# Swapping residues in a minibinder for a DUF3016 protein

The starting design is an 82-residue helical minibinder with no reliably predicted position on its target, a DUF3016 domain-containing protein from Massilia.

Target sequence: MKEMVSKAAFAVALALGAATASAEVTVNYVNMEQFADLPSGDWERKDVLNKLADYIKKLGEDLPAGTDLTVNIYNVDLAGREYPGQRASGDMRVLEGKSDWPLIELQYALSSKGQVFDSGTAQISDVGYMNRKVKMSMEMDNLRYEKRMLQDWFKKTILTKKPG

Starting binder: NDDDLDELIDIVLANGGSPEAVFLAILLLYQEYSEEYIEKNASADSSEDDKDERKRLRREAFQKFMPSVEKKVKKKLAERQQ

Backbone model:
């Protein structure tokens, strides 16, 4: 146990020591093979993860100038359940609204001029995700519930923080 | 375990890591903790068949581990910056 803590701390320190200064928002996935609910197809899984990361970077456009955000996502549990299907692209995802709400676990750090001024972890979920009316014709995004959940969290938790 | 947190923080900082890196190391510990928590608390009848039970147990593991550890780490980092 203590040796594993030491090895993990050392490996992470080395991985983060070579920071790039070009991006204001960085999104990393940590051990994504352990995420609770992602599409079973390789392409679909990568597509979902890329789209979520891109959306967080888009939300970051609202950050104050000179503010950097790092988000480390260590669990993704998509809304709905995946069922075996006869479709050429693999299994079918069904939204039932019962024990299938979306959940994302992440760690974040906000920094200004290289100094972290806020950081934390979050288990973001929307238990009643189907109770809020979102018309399908207005948004044809299959990640709309996950994106809504991320947007709400970002506005409440990230955009309310200020450098000391 | 408070002593383990101090050791983790000291190792990360001694090797040139930032407070950011400390939280990433905490994530790795949490993932190990959560896997152990799920394995210990899953019913033998439901562990292989019950995706919902595993989701619930992972959510419980988060609540038992992360809020308290995060709070302690933030306090310890603040103390070292003074």
């Amino acid at each position: 146990m203590k040796e594993m803590v030491s090895k993990a701390a050392f490996a992470v320190a080395l991985a983060l020591g070579a920071a790039t200064a070009s991006a204001e928002v960085t999104v990393n996935y940590v051990n994504m093979e352990q995420f609770a609910d992602l599409p079973s197809g390789d392409w679909e899984r990568k597509d979902v993860l890329n789209k979520l990361a891109d959306y967080i970077k888009k939300l970051g456009e609202d950050l104050p100038a000179g503010t950097d955000l790092t988000v480390n996502i260590y669990n993704v549990d998509l809304a709905g359940r995946e069922y075996p299907g006869q479709r050429a692209s693999g299994d079918m995802r069904v939204l039932e609204g019962k024990s299938d709400w979306p959940l994302i676990e992440l760690q974040y750090a906000l920094s200004s001029k290289g100094q972290v001024f806020d950081s934390g972890t979050a288990q973001i979920s929307d238990v009643g995700y189907m109770n809020r009316k979102v018309k399908m014709s207005m948004e044809m995004d299959n990640l709309r519930y996950e994106k809504r959940m991320l947007q709400d969290w970002f506005k409440k938790t990230i955009l309310t923080k200020k450098p000391g | 375990n408070d002593d383990d947190l101090d050791e983790l923080i000291d190792i990360v900082l001694a090797n040139g890591g930032s407070p950011e890196a400390v939280f990433l190391a905490i994530l790795l510990l949490y993932q190990e903790y959560s896997e152990e928590y799920i394995e210990k608390n899953a019913s033998a009848d439901s562990s292989e068949d019950d995706k919902d039970e595993r989701k619930r147990l992972r959510r419980e593991a988060f609540q038992k581990f992360m809020p308290s550890v995060e709070k302690k780490v933030k306090k310890k980092l603040a103390e070292r910056q003074q």

All structures and changes in binding described here come from calculation, not experiment. Each step alters the template, meaning the best design so far. Swapped residues belong to the binder, and target residues are identified as such.

## Step 1: Glu70Leu

Glu70, in helix 3, has no dependable partner. What happens when it becomes hydrophobic leucine?

Result: Predicted binding is weaker. The binder still lacks a settled position, so contacts cannot explain the decline, and Glu70 stays.

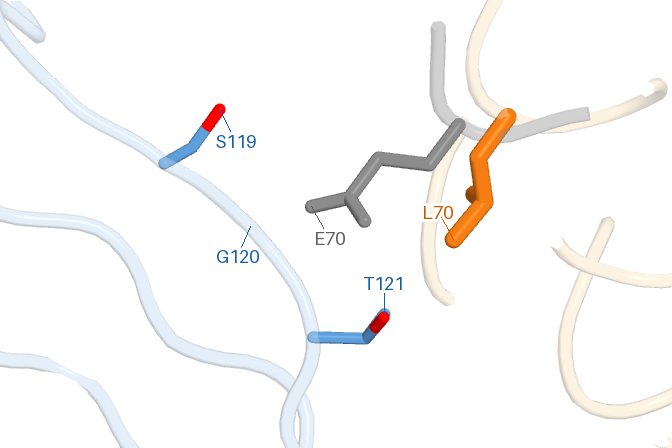
Glu70Leu near target Ser119, Gly120 and Thr121, with the old side chain gray, the new one orange and target residues blue. Dashes in these pictures mark polar contacts in a single prediction; the description keeps to bonds found in a majority of the models.

## Step 2: Asn15Ile

What about isoleucine for Asn15, a polar helix 1 residue with no established contact?

Result: Predicted affinity is about the same. Ile15 rests against target Ala13, but this small nonpolar contact apparently adds little, and the swap is dropped.

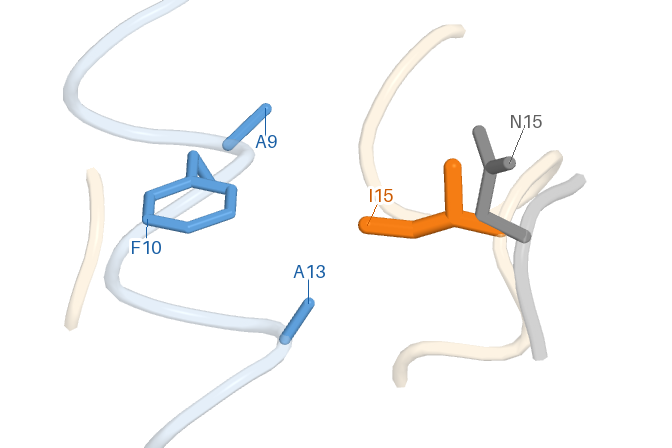
Asn15Ile with target Ala9, Phe10 and Ala13.

## Step 3: Ala21Gly, Lys51Arg and Phe62Tyr

Ala21 in helix 2 and Lys51 and Phe62 in helix 3 have no defined partners. How do glycine, arginine and tyrosine compare?

Result: Together they are predicted to be harmless, though no help. Placement remains uncertain, and the template is unchanged.

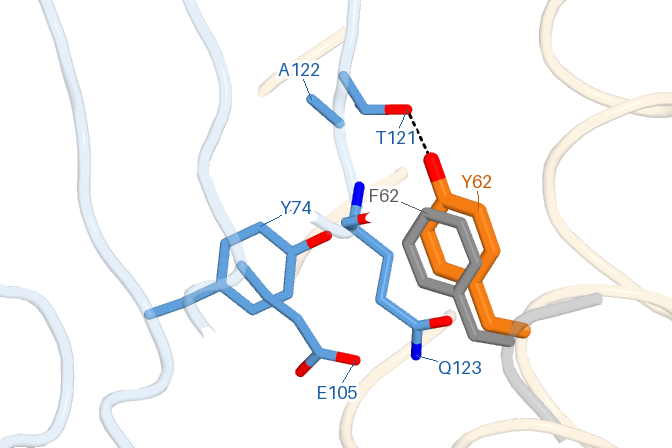
Phe62Tyr with target Tyr74, Glu105, Thr121, Ala122 and Gln123.

## Step 4: Glu32Ala

Glu32, in helix 2, has no assignable contact. Does trading its charge for a methyl group matter?

Result: The calculation is largely indifferent. No clear docking emerges, and Glu32 remains.

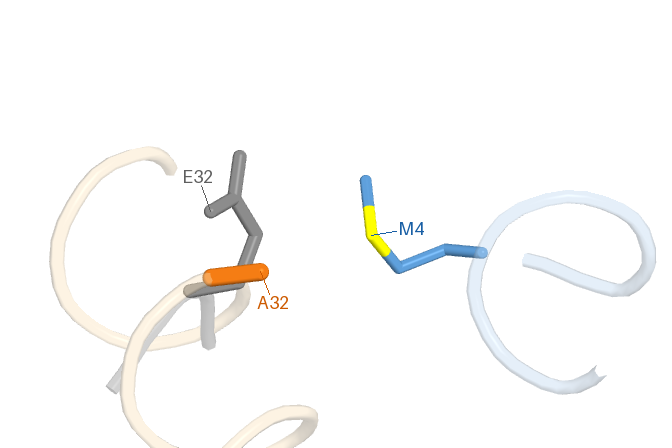
Glu32Ala near target Met4.

## Step 5: Met66Tyr

Flexible Met66, in helix 3, has no reliable partner either. How does an aromatic ring fare there?

Result: Predicted binding holds roughly level. The binder is still unplaced, and the template keeps methionine.

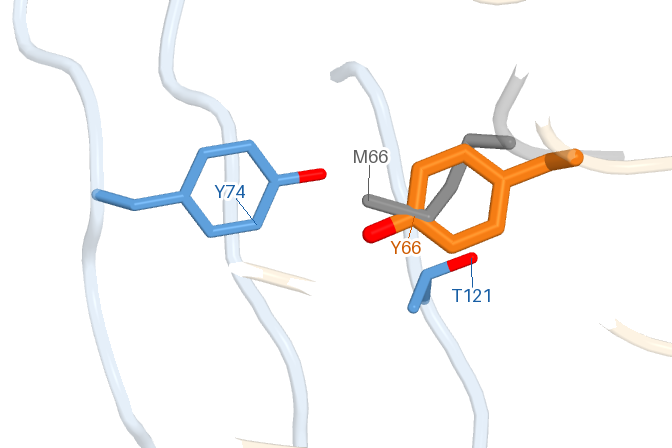
Met66Tyr with target Tyr74 and Thr121.

## Step 6: Glu32Asp

What if Glu32, still without a known partner, keeps its charge but loses one carbon?

Result: Predicted affinity hardly moves. Asp32 makes no lasting target contact and is not adopted. Like alanine, it suggests a tolerant position.

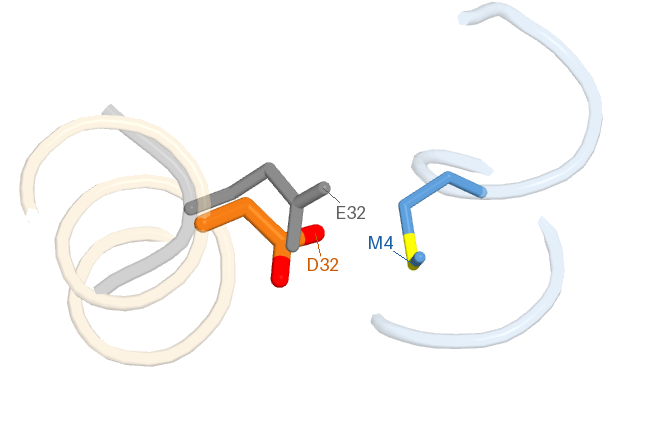
Glu32Asp near target Met4.

## Step 7: Leu28Ile, Gln31Tyr and Met66Glu

Leu28 and Gln31 in helix 2 and Met66 in helix 3 lack defined contacts. What follows from adding a beta-branched residue, a ring and an acid, respectively?

Result: The combination is disfavored by the calculation and set aside. With docking still unresolved, no single swap can be blamed.

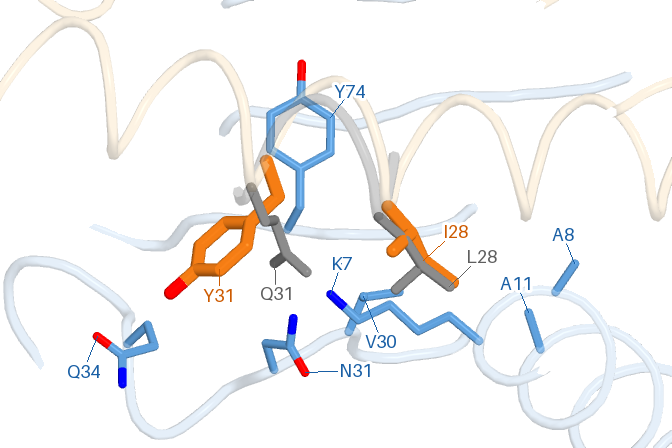
Gln31Tyr and Leu28Ile with target residues including Val30, Asn31, Gln34 and Tyr74.

## Step 8: Asp52Glu

Asp52, in helix 3, has no established partner. Does a longer acid change anything?

Result: There is no appreciable change in predicted binding. The binder's position stays uncertain, and Asp52 is retained.

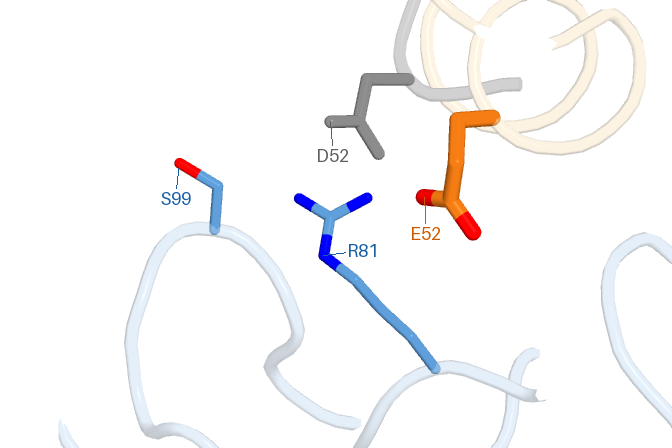
Asp52Glu with target Arg81 and Ser99.

## Step 9: Glu7Thr

How does small, neutral threonine do in place of Glu7, a helix 1 residue with no dependable contact?

Result: The swap is predicted to be neutral. It settles no binding position and is left behind.

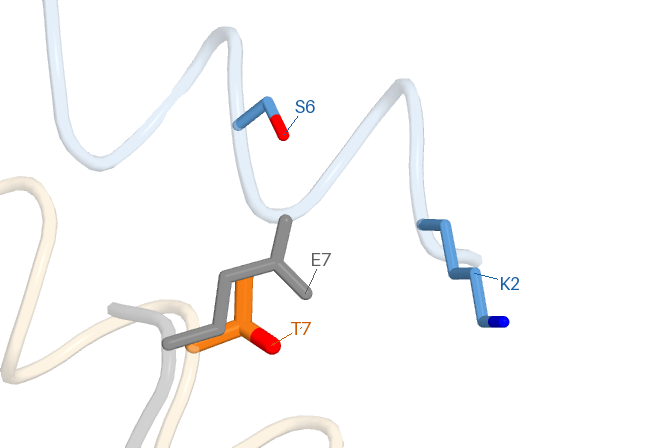
Glu7Thr with target Lys2 and Ser6.

## Step 10: Ala25Lys

Ala25, in helix 2, has no defined partner. What does a long, positively charged side chain do here?

Result: Predicted affinity is far higher, and this becomes the template. Lys25 has no persistent target contact, so direct interactions do not explain the gain. It may act indirectly, perhaps by discouraging competing arrangements or tempering the binder's negative charge.

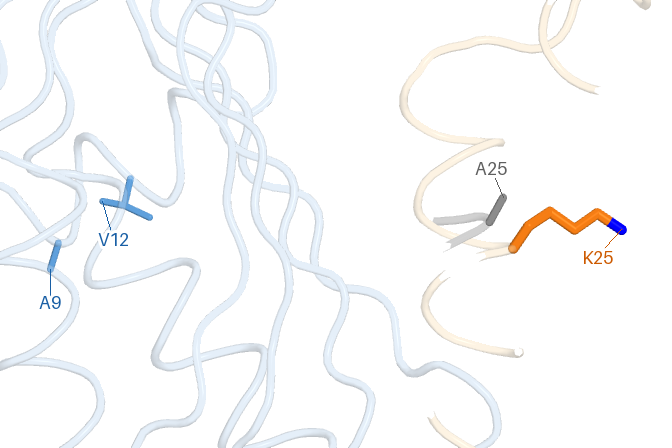
Ala25Lys with target Ala9 and Val12.

## Step 11: Glu20Leu

In the new template, Glu20 of helix 2 just grazes target Val116. How does leucine compare?

Result: Predicted binding is much weaker, and the binder loses its defined position. So faint a contact cannot account for this, though the site may need a residue comfortable in water. Glu20 stays.

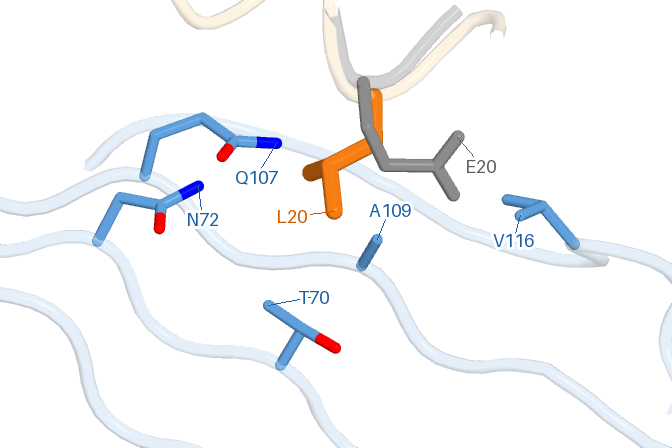
Glu20Leu with target Thr70, Asn72, Gln107, Ala109 and Val116.

## Step 12: Leu28Thr

Leu28 lies against Val30, on a target strand. What happens with smaller, more polar threonine?

Result: The modelled interface improves, and Thr28 joins the template. It only brushes target Val30 and Asn31, so the benefit may come from less bulk, letting helix 2 sit more comfortably.

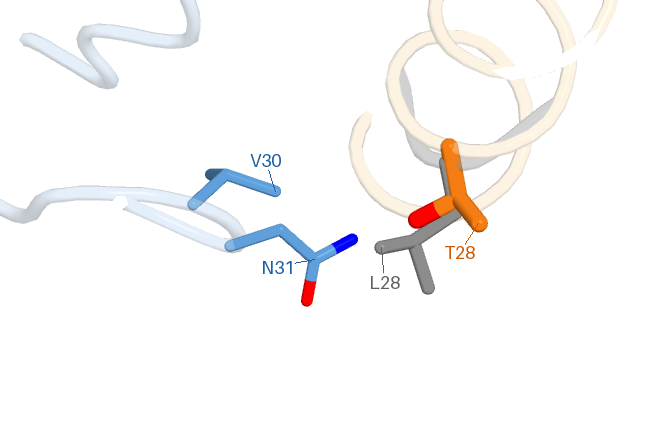
Leu28Thr with target Val30 and Asn31.

## Step 13: Thr28Glu, Tyr30Phe and Glu48Asp

Thr28 skims target Val30 and Asn31. Tyr30, also in helix 2, leans on target Tyr74 and hydrogen-bonds to target Glu105, while loop residue Glu48 has no regular partner. What comes of changing all three?

Result: The modelled interface deteriorates sharply, and the template stands. The binder shifts, leaving Glu28 grazing target Ala9 and Asp48 unengaged. Phe30, lacking the hydroxyl, only brushes the former partners of Tyr30.

Binder Gln31 loses hydrogen bonds to target Asn31 and the backbone of target Val30 and Tyr74. New packing on target Ser119, Thr121 and Asp77 apparently cannot compensate. The swaps' separate effects are unknown.

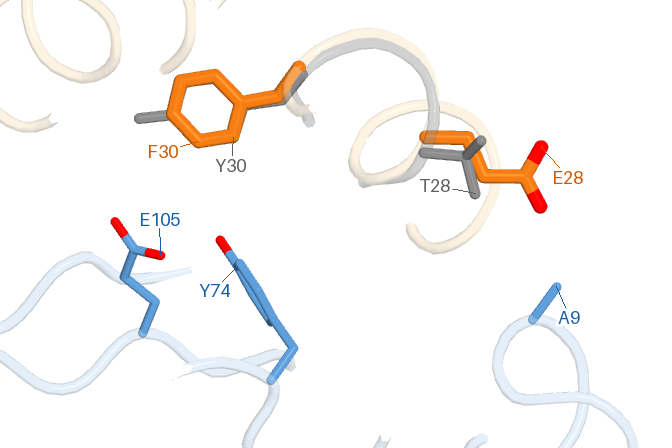
Tyr30Phe and Thr28Glu with target Ala9, Tyr74 and Glu105, the old binder laid onto the new pose.

## Step 14: Leu24Pro, Glu32Ala and Glu70His

Leu24, in helix 2, rests on target Asn72, and Glu32 has no lasting contact. Glu70 lies against target Gly120 and Thr121, hydrogen-bonding to the latter's backbone and side chain. How do proline, alanine and histidine fare together?

Result: Predicted affinity is higher, and all three enter the template. Pro24 lightly touches target Val30 and Asn72, Ala32 stays unengaged, and His70 lies along target Ser119, Gly120 and Thr121 without glutamate's hydrogen bonds.

Binder Leu27 gains packing on target Val30 and Asn72, and the backbone of binder Arg58 bonds to target Gln123. Binder Tyr30 and Lys74 lose their hydrogen bonds to target Glu105 and Ser119, respectively. Better packing may outweigh these losses, but no swap can be credited individually.

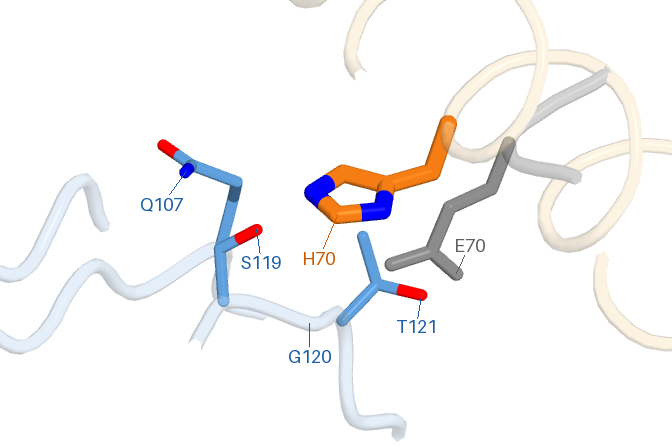
Glu70His with target Gln107, Ser119, Gly120 and Thr121.

## Step 15: His70Asp

His70 covers the target strand from Ser119 to Thr121. What does a short acid do instead?

Result: The swap is predicted to be harmful, so His70 stays. Asp70 packs against target Gly120 and Thr121 and hydrogen-bonds to the latter, but the binder moves. Although binder Pro19 and Glu20 gain contacts, Leu27 leaves target Asn72 and Gln107, and Gln31 loses its bond to target Val30. The local hydrogen bonds seem to come at the expense of fit elsewhere.

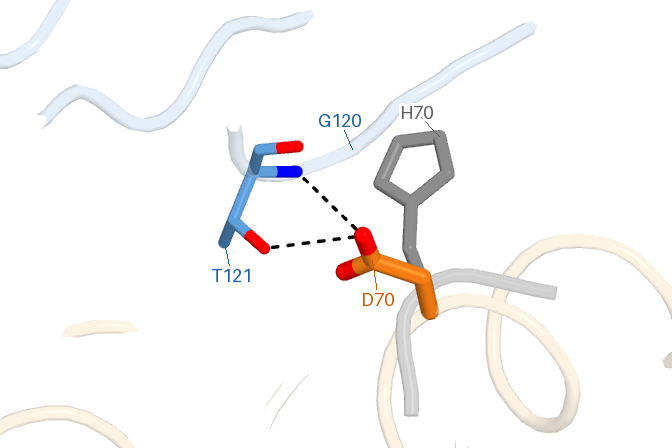
His70Asp with target Gly120 and Thr121, the old binder laid onto the new pose.

## Step 16: Leu27Ile, Tyr30Arg and Phe62Val

Leu27, in helix 2, nestles among target Val30, Asn72, Tyr74 and Gln107. Tyr30 also meets target Tyr74, and Phe62 covers target Thr121, Ala122 and Gln123. What happens when all three are replaced?

Result: Predicted affinity is far lower, and the set is discarded. The binder can no longer be placed reliably. Losing two rings and reshaping the leucine plausibly spoils packing on the target's strands, though each swap's share is unknown.

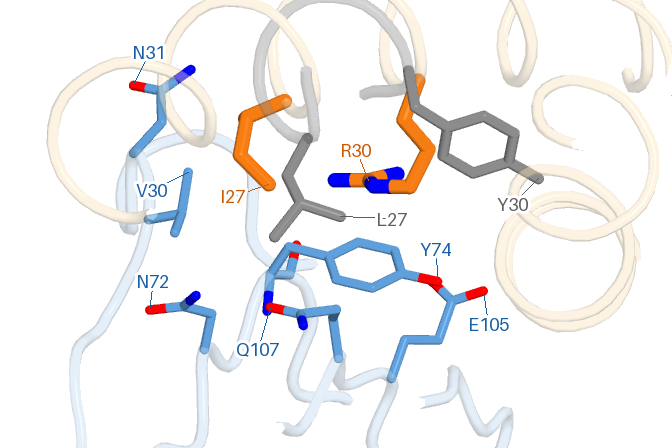
Leu27Ile and Tyr30Arg with target residues including Val30, Asn72, Tyr74 and Gln107, the variant laid onto the earlier design's pose.

## Step 17: Thr28Gln

Thr28 makes only glancing contact with target Val30 and Asn31. How does a longer polar side chain compare?

Result: It is strongly disfavored by the calculation, and threonine remains. Gln28 brushes the same residues, while binder Arg58 loses its bond to target Gln123 and binder Lys74 regains one to target Ser119. This exchange hardly explains so large a drop, but the leucine and glutamate variants also fit a preference for a compact residue here.

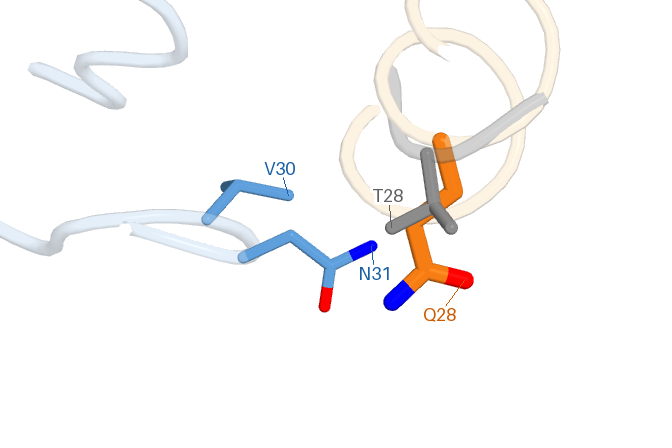
Thr28Gln with target Val30 and Asn31.

## Step 18: Phe23Leu

Phe23, in helix 2, lies against target Gln107. What if it stays hydrophobic but loses its ring?

Result: Predicted binding is much weaker, with no well-defined docking, so Phe23 is kept. A flat ring may cover the glutamine in a way branched leucine cannot, or help hold the binder's own shape.

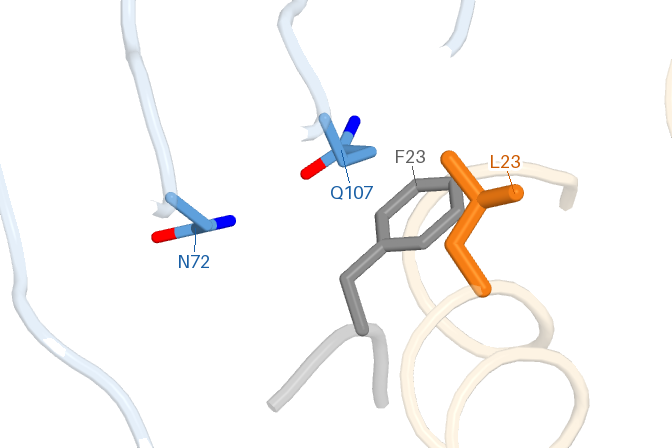
Phe23Leu with target Asn72 and Gln107.

## What the target wants

The best design is the template from step 14, carrying Leu24Pro, Ala25Lys, Leu28Thr, Glu32Ala and Glu70His. Its interface is confidently modelled, and its predicted binding is far stronger than the starting design's.

Final binder: NDDDLDELIDIVLANGGSPEAVFPKILTLYQAYSEEYIEKNASADSSEDDKDERKRLRREAFQKFMPSVHKKVKKKLAERQQ

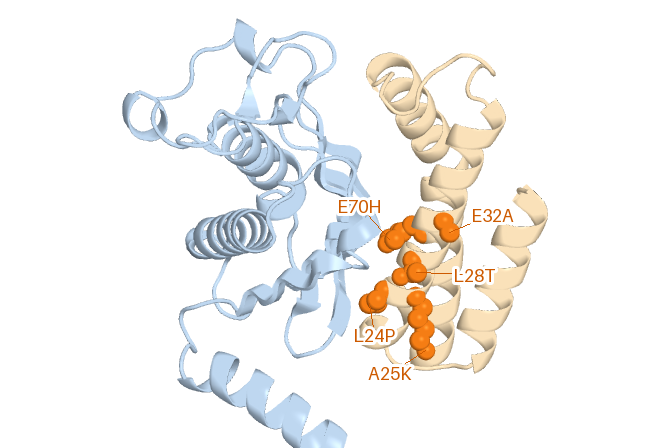
The whole final complex, with the target pale blue, the binder pale orange and side chains that differ from the start as orange spheres.

The predictions favor two helices laid against the target's strands. Helix 2 supplies a ring at Phe23 for target Gln107, aliphatic Leu27 and aromatic Tyr30 around target Tyr74, and the Gln31 amide for hydrogen bonds to target Val30, Asn31 and Tyr74. In helix 3, the broad side chains of Phe62, Met66 and His70 cover the target strand from Ser119 to Gln123.

Charged helix 3 residues complete the modelled interface. Lys51 forms salt bridges with target Asp37 and Asp77, despite the like charge of nearby target Arg81. Lys55 also pairs with target Asp77 and bonds to the backbone of target Trp101, Asp52 bonds to target Ser99, and Arg58 rests on target Glu105. These roles are read from the model, and most are not tested singly.

The calculations also favor lysine at binder position 25, glutamate at 20 and compact threonine at 28, although these touch the target little or not at all. They argue against leucine at 20 or 23, longer side chains at 28, aspartate at 70, and changing the packing residues 27, 30 and 62 together.